# A nanobody against an archaeal DUF2769 protein

The target is an archaeal protein containing a DUF2769 domain, and the sequence used here may cover only that domain.

Target sequence: MEKFLQIAKSMEGMSKEELAKSLEGKKSMCICGNCPSYDECTKNKEELLFCAIGKSECMITMKGCVCPSCPVTSDMGLTHSYFCTRGSEKQQRGM

Starting nanobody, 126 residues: QVQLQESGGGLVQAGGSLRLSCAASGSTDNIIGTGWYRQAPGKEREFVAGIASNGGAIYADSVKGRFTISRDNAKNTVYLQMNSLKPEDTAVYYCAVWNYEDGEPYFGEGATPDYWGQGTQVTVSS

The site combines helical residues of the target (Ile31, Asn34, Pro68, Ser69) with loop residues (Cys35, Pro36, Met62 to Val66, Ser81, Tyr82, Arg86). The nanobody initially meets it with two loops: CDR2 lies against target Asn34 and Pro36, while CDR3 runs along target Cys65 and reaches Ser69, Tyr82 and Arg86. Numbering is sequential along each chain and follows no antibody scheme.

All structures and binding effects here are predictions from computer models, not measurements. Each round mutates the baseline, the best nanobody so far, and is compared with it.

## The CDR3 contact strip and neighboring CDR2

Round 1 tries Tyr106→Ile, which is predicted to bind far worse. The binder's tyrosine lies against target Cys65, Pro68, Ser81 and Tyr82 and hydrogen-bonds to Ser81. With isoleucine, no reliable bound arrangement emerges. A short, branched side chain probably cannot replace the ring's broad surface, and it offers no hydroxyl. Tyr106 stays.

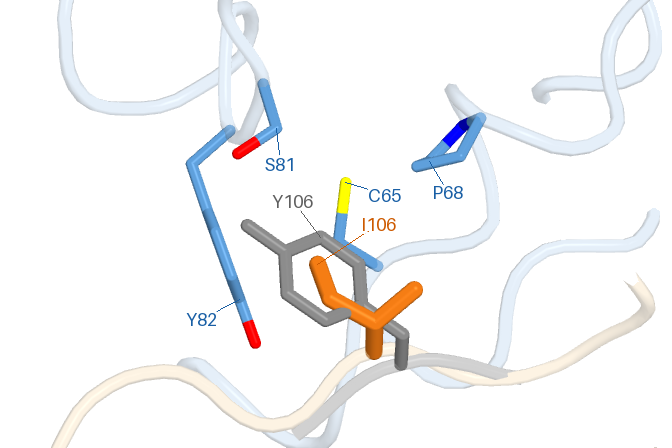
Tyr106→Ile beside target Cys65, Pro68, Ser81 and Tyr82, with the old side chain gray, the new one orange and target residues blue. Throughout, dashed lines are the polar contacts of just the one model drawn; the discussion ignores those that don't recur across predictions.

In round 2, Gly56→Glu in CDR2 is strongly disfavored by the calculation. The glycine only grazes target Asn34, and the glutamate variant has no dependable pose. One possible reason is that a carboxylate here loses water without finding a compensating partner. The baseline is unchanged.

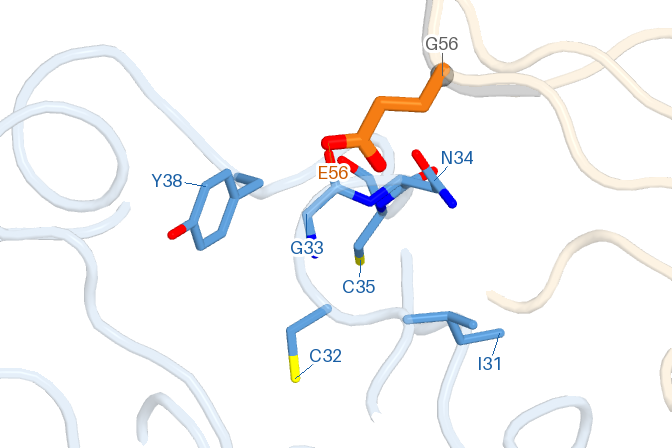
Gly56→Glu, laid onto the earlier design's pose, with target Ile31, Cys32, Gly33, Asn34, Cys35 and Tyr38.

Round 3 makes Glu109→Pro in CDR3, and predicted binding is stronger. The glutamate hydrogen-bonds to target Ser69 only through its backbone. Proline gives up that bond and rests against Ser69 instead, while binder Ile58 loses contact with target Asn34. Proline restricts backbone motion, so it may also help hold the loop in shape. Pro109 joins the baseline.

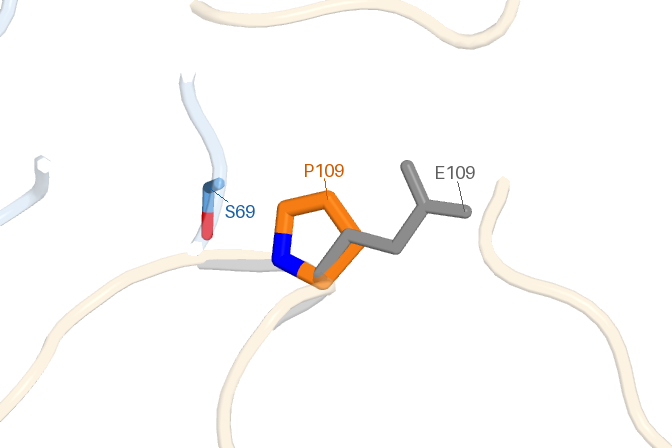
Glu109→Pro next to target Ser69.

With Tyr100→Phe in round 4, predicted binding is about the same. This CDR3 tyrosine leans on target Lys63, whereas phenylalanine, the same ring without its hydroxyl, makes no lasting contact. The Lys63 contact seems to contribute little in this design, and Tyr100 is retained.

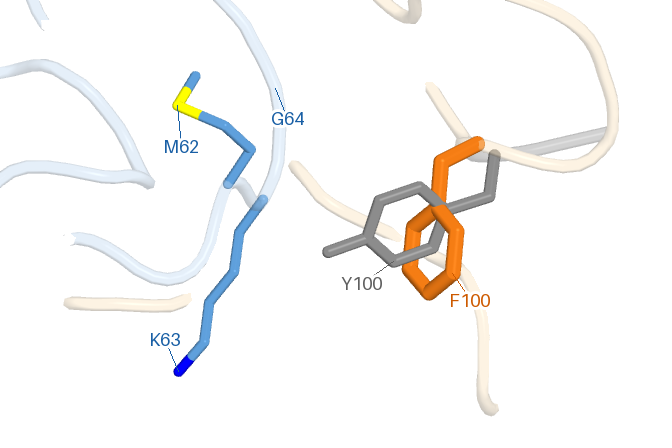
Tyr100→Phe near target Met62, Lys63 and Gly64.

Round 5 introduces Gly108→Glu, and the variant is predicted to bind much worse. The CDR3 glycine just brushes target Ser69; with glutamate, the model finds no convincing complex. Glycine needs little room and permits unusual backbone angles, and either property could matter here. It stays.

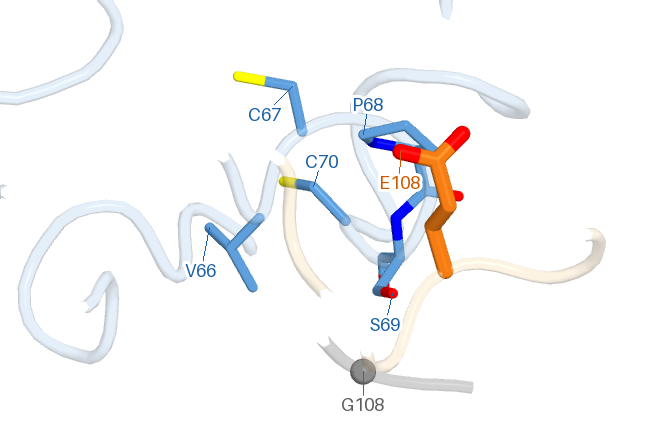
Gly108→Glu, laid onto the earlier design's pose, with target Val66, Cys67, Pro68, Ser69 and Cys70.

Ala57→Leu, in round 6, leaves predicted binding essentially unchanged. Both versions of this CDR2 residue hydrogen-bond to target Asn34 through the backbone, so the side chain may matter little. Leucine adds no contact, and binder Phe107 loses its packing on target Val66. The baseline keeps alanine.

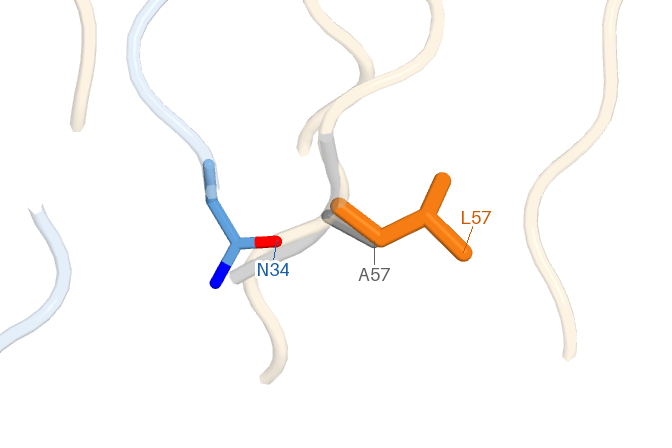
Ala57→Leu beside target Asn34.

In round 7, Gly110→Ala is favored by the calculation. The CDR3 backbone still hydrogen-bonds to target Ser69 at this position, and the residue now also packs against Pro68 and Ser69. The added methyl plausibly fills a small gap, outweighing the loss of binder Phe107's backbone bond to Ser69. Ala110 is carried forward.

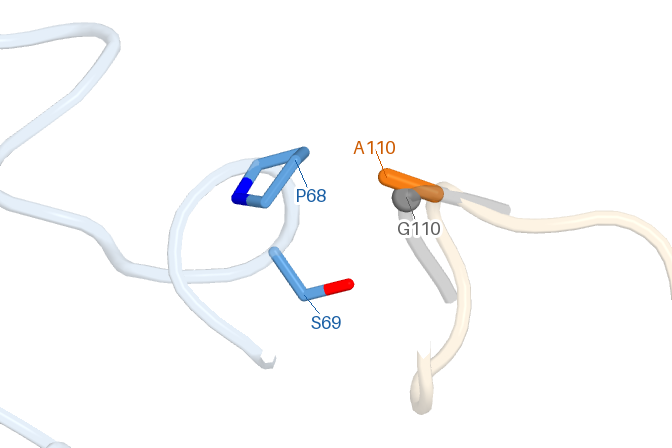
Gly110→Ala with target Pro68 and Ser69.

## The Met62–Gly64 loop and the edges of the site

Round 8 repeats Tyr100→Phe on the updated baseline, and the calculation shows no real preference. Here the tyrosine both touches target Lys63 and hydrogen-bonds to the backbone of Met62, while phenylalanine holds neither contact. A hydrogen bond can be worth little when water could serve equally well, which may be the case here. Tyr100 remains.

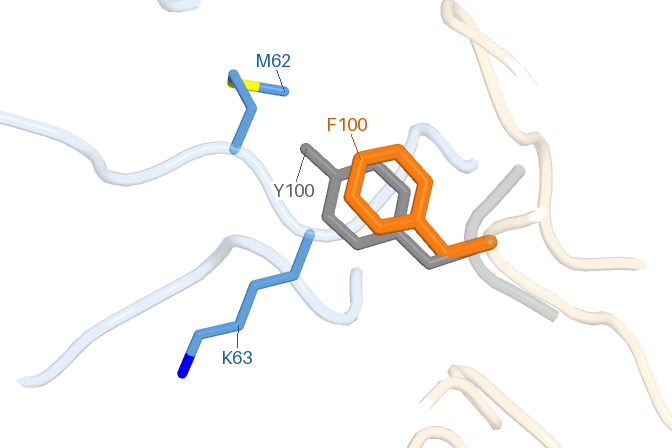
Tyr100→Phe near target Met62 and Lys63.

Round 9 combines Gly56→Phe, Tyr100→Phe and Pro105→Gly, and the result is predicted to bind better. Where glycine hardly reached target Asn34, Phe56 covers Ile31 and Asn34. Phe100 has no bond to target Met62 but lies across Met62, Lys63 and Gly64. Gly105 gives up proline's packing on target Gly64 while keeping its backbone hydrogen bonds to Cys65 and Tyr82.

Elsewhere, binder Ile32 gains contact with target Gly64, and binder Glu104 stops packing on target Tyr82. Binder Asn54 trades its bonds to the target backbone at Pro36 and Tyr38 for one at Asn34. Removing proline may let neighboring side chains settle onto the target loop, but no single mutation can be credited. All three enter the baseline.

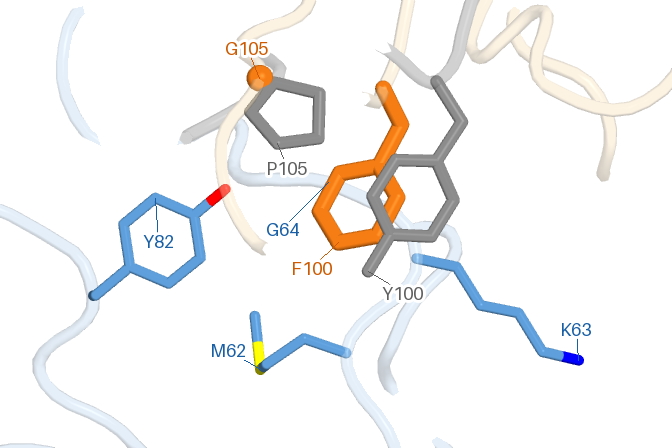
Pro105→Gly and Tyr100→Phe with target Met62, Lys63, Gly64 and Tyr82.

Predicted binding is stronger with Ala111→Thr in round 10. This CDR3 alanine has no consistent contact, whereas threonine reaches target Pro68, and binder Glu104 regains its packing on target Tyr82. A modestly larger side chain appears to be enough to meet the proline ring. Thr111 is adopted.

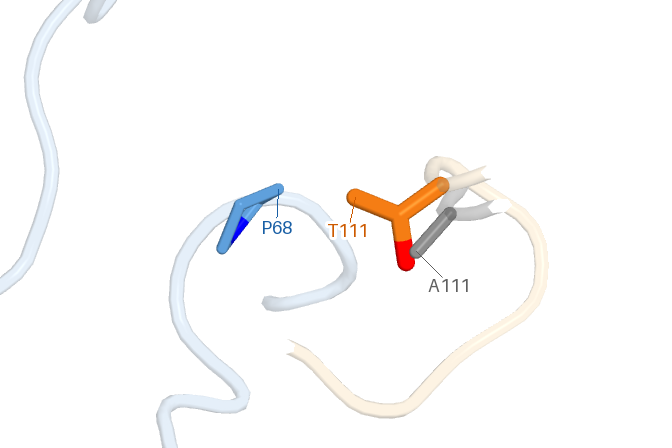
Ala111→Thr beside target Pro68.

Round 11 tests Ile32→Ser in CDR1, and predicted binding is weaker. Isoleucine sits against target Gly64; serine instead hydrogen-bonds to the backbone of Lys63. Binder Gly103 gains a backbone bond to target Tyr82, but binder Glu104 stops packing there, and binder Phe100 loses target Met62 and Gly64. The new polar contacts apparently do not repay the lost packing, so Ile32 stays.

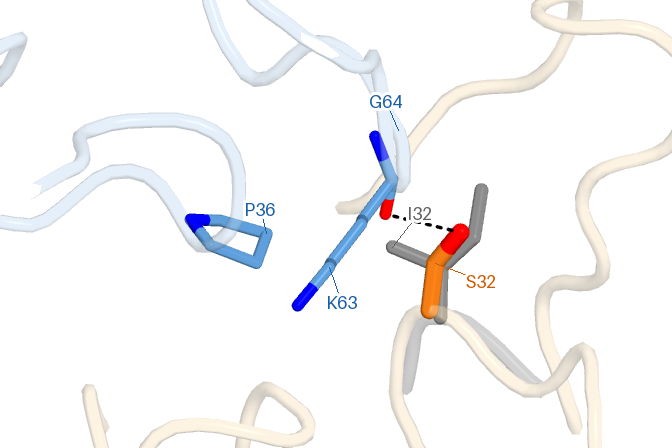
Binder Ile32→Ser with target Pro36, Lys63 and Gly64.

## The surfaces around Pro68 and Asn34

Round 12 brings together Phe56→Leu, Tyr106→Glu and Pro109→Ala, a set predicted to bind far worse. Leu56 touches target Val66 in place of Ile31 and Asn34. Glu106 keeps a hydrogen bond to target Ser81 and contact with Pro68, but loses the tyrosine's packing on Cys65, Ser81 and Tyr82. Ala109 no longer holds against target Ser69.

Binder Ala110 also loses its Pro68 contact and Ser69 bond, and Glu104 its Tyr82 packing. Binder Asn54 newly packs on target Asn34 and Cys35, and Ile58 on Ser69. Together these changes suggest a shifted pose, though the blame cannot be divided among the mutations. None is kept.

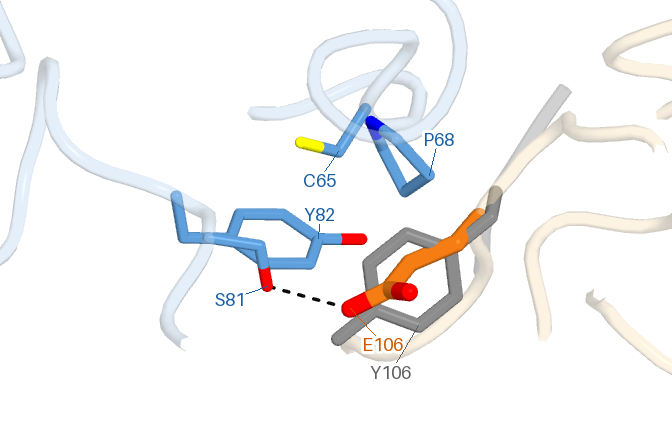
Tyr106→Glu with target Cys65, Pro68, Ser81 and Tyr82.

In round 13, Tyr106→Val makes predicted binding much weaker. The tyrosine's contacts with target Cys65, Pro68, Ser81 and Tyr82 give way to a complex that cannot be modelled reliably. As with isoleucine, being hydrophobic seems insufficient without the ring's reach and shape. The baseline stands.

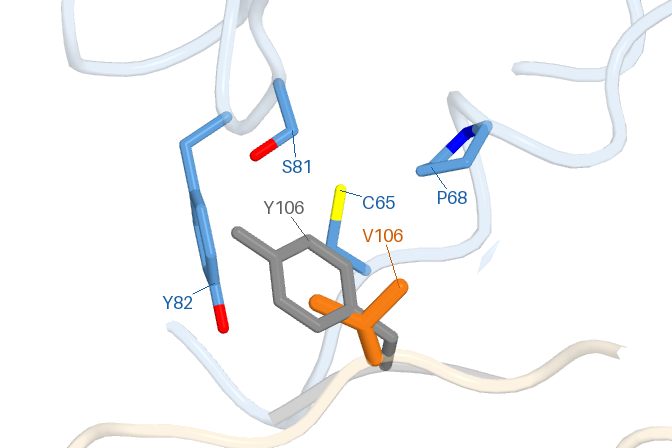
Tyr106→Val with target Cys65, Pro68, Ser81 and Tyr82.

Round 14 makes Asn54→Gln in CDR2, which the calculation heavily disfavors. Asparagine hydrogen-bonds to the target backbone at Asn34 and Cys35 and rests on Pro36. Glutamine touches the same residues but loses the bonds, probably because its extra methylene misplaces the amide. In CDR3, Phe107 recovers its backbone bond to target Ser69, but Ala110 loses its own, along with its Pro68 contact, and Glu104 stops packing on target Tyr82. Asn54 is retained.

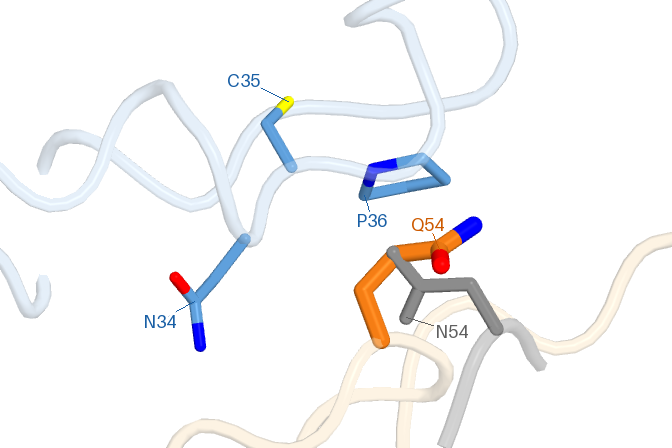
Asn54→Gln with target Asn34, Cys35 and Pro36.

## Side chains around the rim of the interface

The reversal Phe100→Tyr, in round 15, is predicted to bind about as well as the baseline. Either ring covers target Met62, Lys63 and Gly64, although binder Glu104 loses its packing on target Tyr82 in the variant. The hydroxyl again seems unimportant, and Phe100 stays.

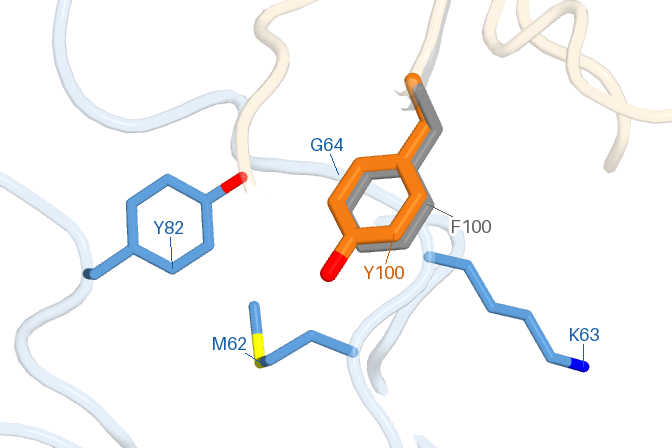
Phe100→Tyr with target Met62, Lys63, Gly64 and Tyr82.

For Gly108→Tyr in round 16, predicted binding is far weaker. The glycine makes only glancing contact with target Ser69, yet the tyrosine variant yields no trustworthy pose. Since glutamate had the same effect, limited space or backbone geometry is a likelier cause than charge. Gly108 remains.

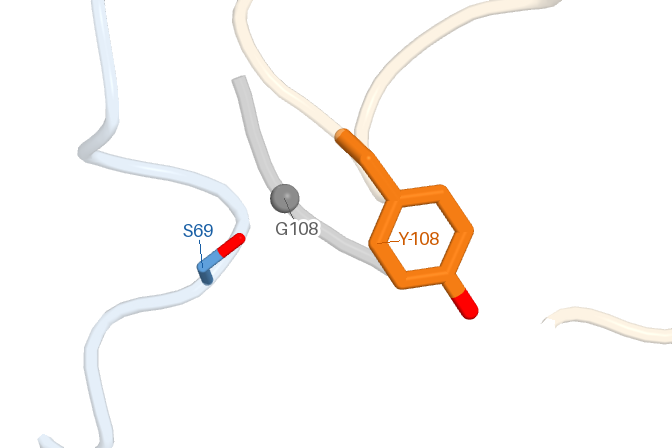
Gly108→Tyr near target Ser69.

Round 17 tries Thr111→Leu, and it is predicted to bind much worse. Both residues pack against target Pro68, so the contacts do not explain the drop. Threonine's compact shape or its hydroxyl might suit the loop, but that is conjecture. The baseline keeps Thr111.

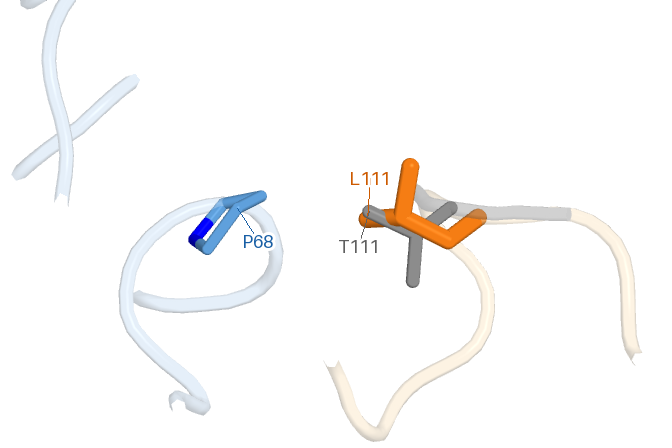
Thr111→Leu beside target Pro68.

In round 18, Ser53→Tyr, Phe100→Lys and Gly105→Lys together are strongly disfavored by the calculation. In the baseline, binder Ser53 skims target Pro36, Phe100 covers Met62 to Gly64, and Gly105 bonds through its backbone to Cys65 and Tyr82. The variant has no reliable bound arrangement. Added bulk, or positive charge near target Lys63, could be responsible, but the effects cannot be separated. All three are discarded.

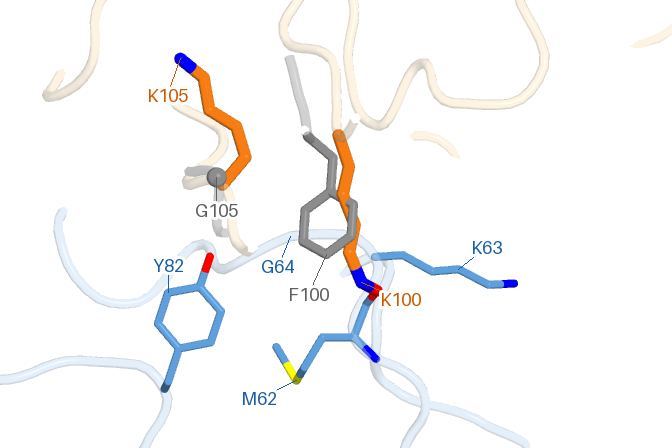
Phe100→Lys and Gly105→Lys with target Met62, Lys63, Gly64 and Tyr82.

Round 19 makes Phe56→Tyr, with little change in predicted binding. Tyrosine keeps the contact with target Asn34 but loses the one with Ile31. Either aromatic ring appears acceptable, and Phe56 is retained.

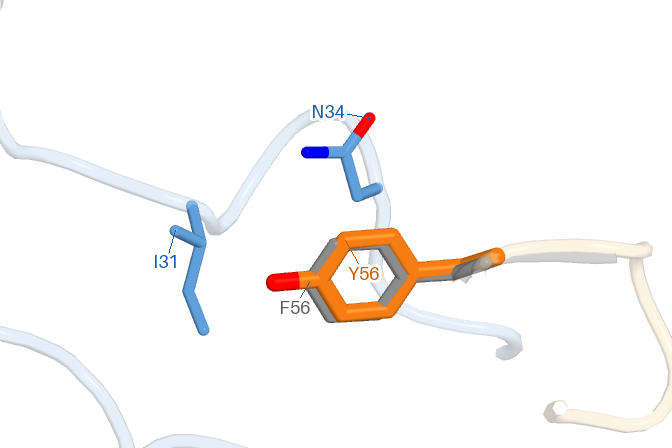
Phe56→Tyr with target Ile31 and Asn34.

## The whole interface

The best design is the baseline set in round 10, carrying Gly56→Phe, Tyr100→Phe, Pro105→Gly, Glu109→Pro, Gly110→Ala and Ala111→Thr. It is predicted to bind far better than the starting nanobody, and its interface is modelled with confidence.

Final sequence: QVQLQESGGGLVQAGGSLRLSCAASGSTDNIIGTGWYRQAPGKEREFVAGIASNGFAIYADSVKGRFTISRDNAKNTVYLQMNSLKPEDTAVYYCAVWNFEDGEGYFGPATTPDYWGQGTQVTVSS

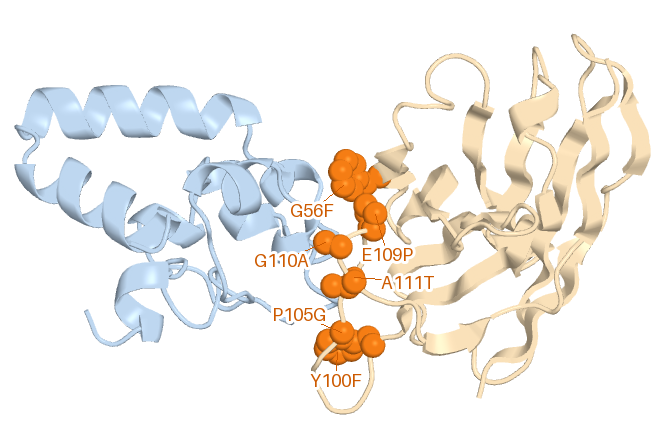
The final complex, with the target pale blue, the binder pale orange and side chains that differ from the start shown as orange spheres.

The predictions favor a CDR3 anchored by Tyr106, whose ring spans target Cys65, Pro68, Ser81 and Tyr82. Beside it, binder residues 105 and 107 pair their backbones with target Cys65, Phe107 rests on Val66, and Glu104 forms a salt bridge with Arg86. Positions 104 and 107 were never mutated, so their side-chain requirements remain untested.

Around target Pro68 and Ser69, the calculation prefers compact binder residues: Gly108, Pro109, Ala110 and Thr111. The target's Met62–Gly64 loop suits binder Ile32 and either phenylalanine or tyrosine at 100. In CDR2, the predictions favor asparagine at 54, bonding to the target backbone at Asn34 and Cys35, and accept either of those rings at 56. The support for an aromatic residue at 56 and glycine at 105 over the originals comes only from a combined change.

The predictions argue against short, branched replacements for Tyr106, large side chains at 108, glutamine at 54, glutamate at 56, leucine at 111 and serine at 32. Overall, they favor preserving the central tyrosine and the hydrogen bonds to the target's backbone, then adding closely fitted packing around them.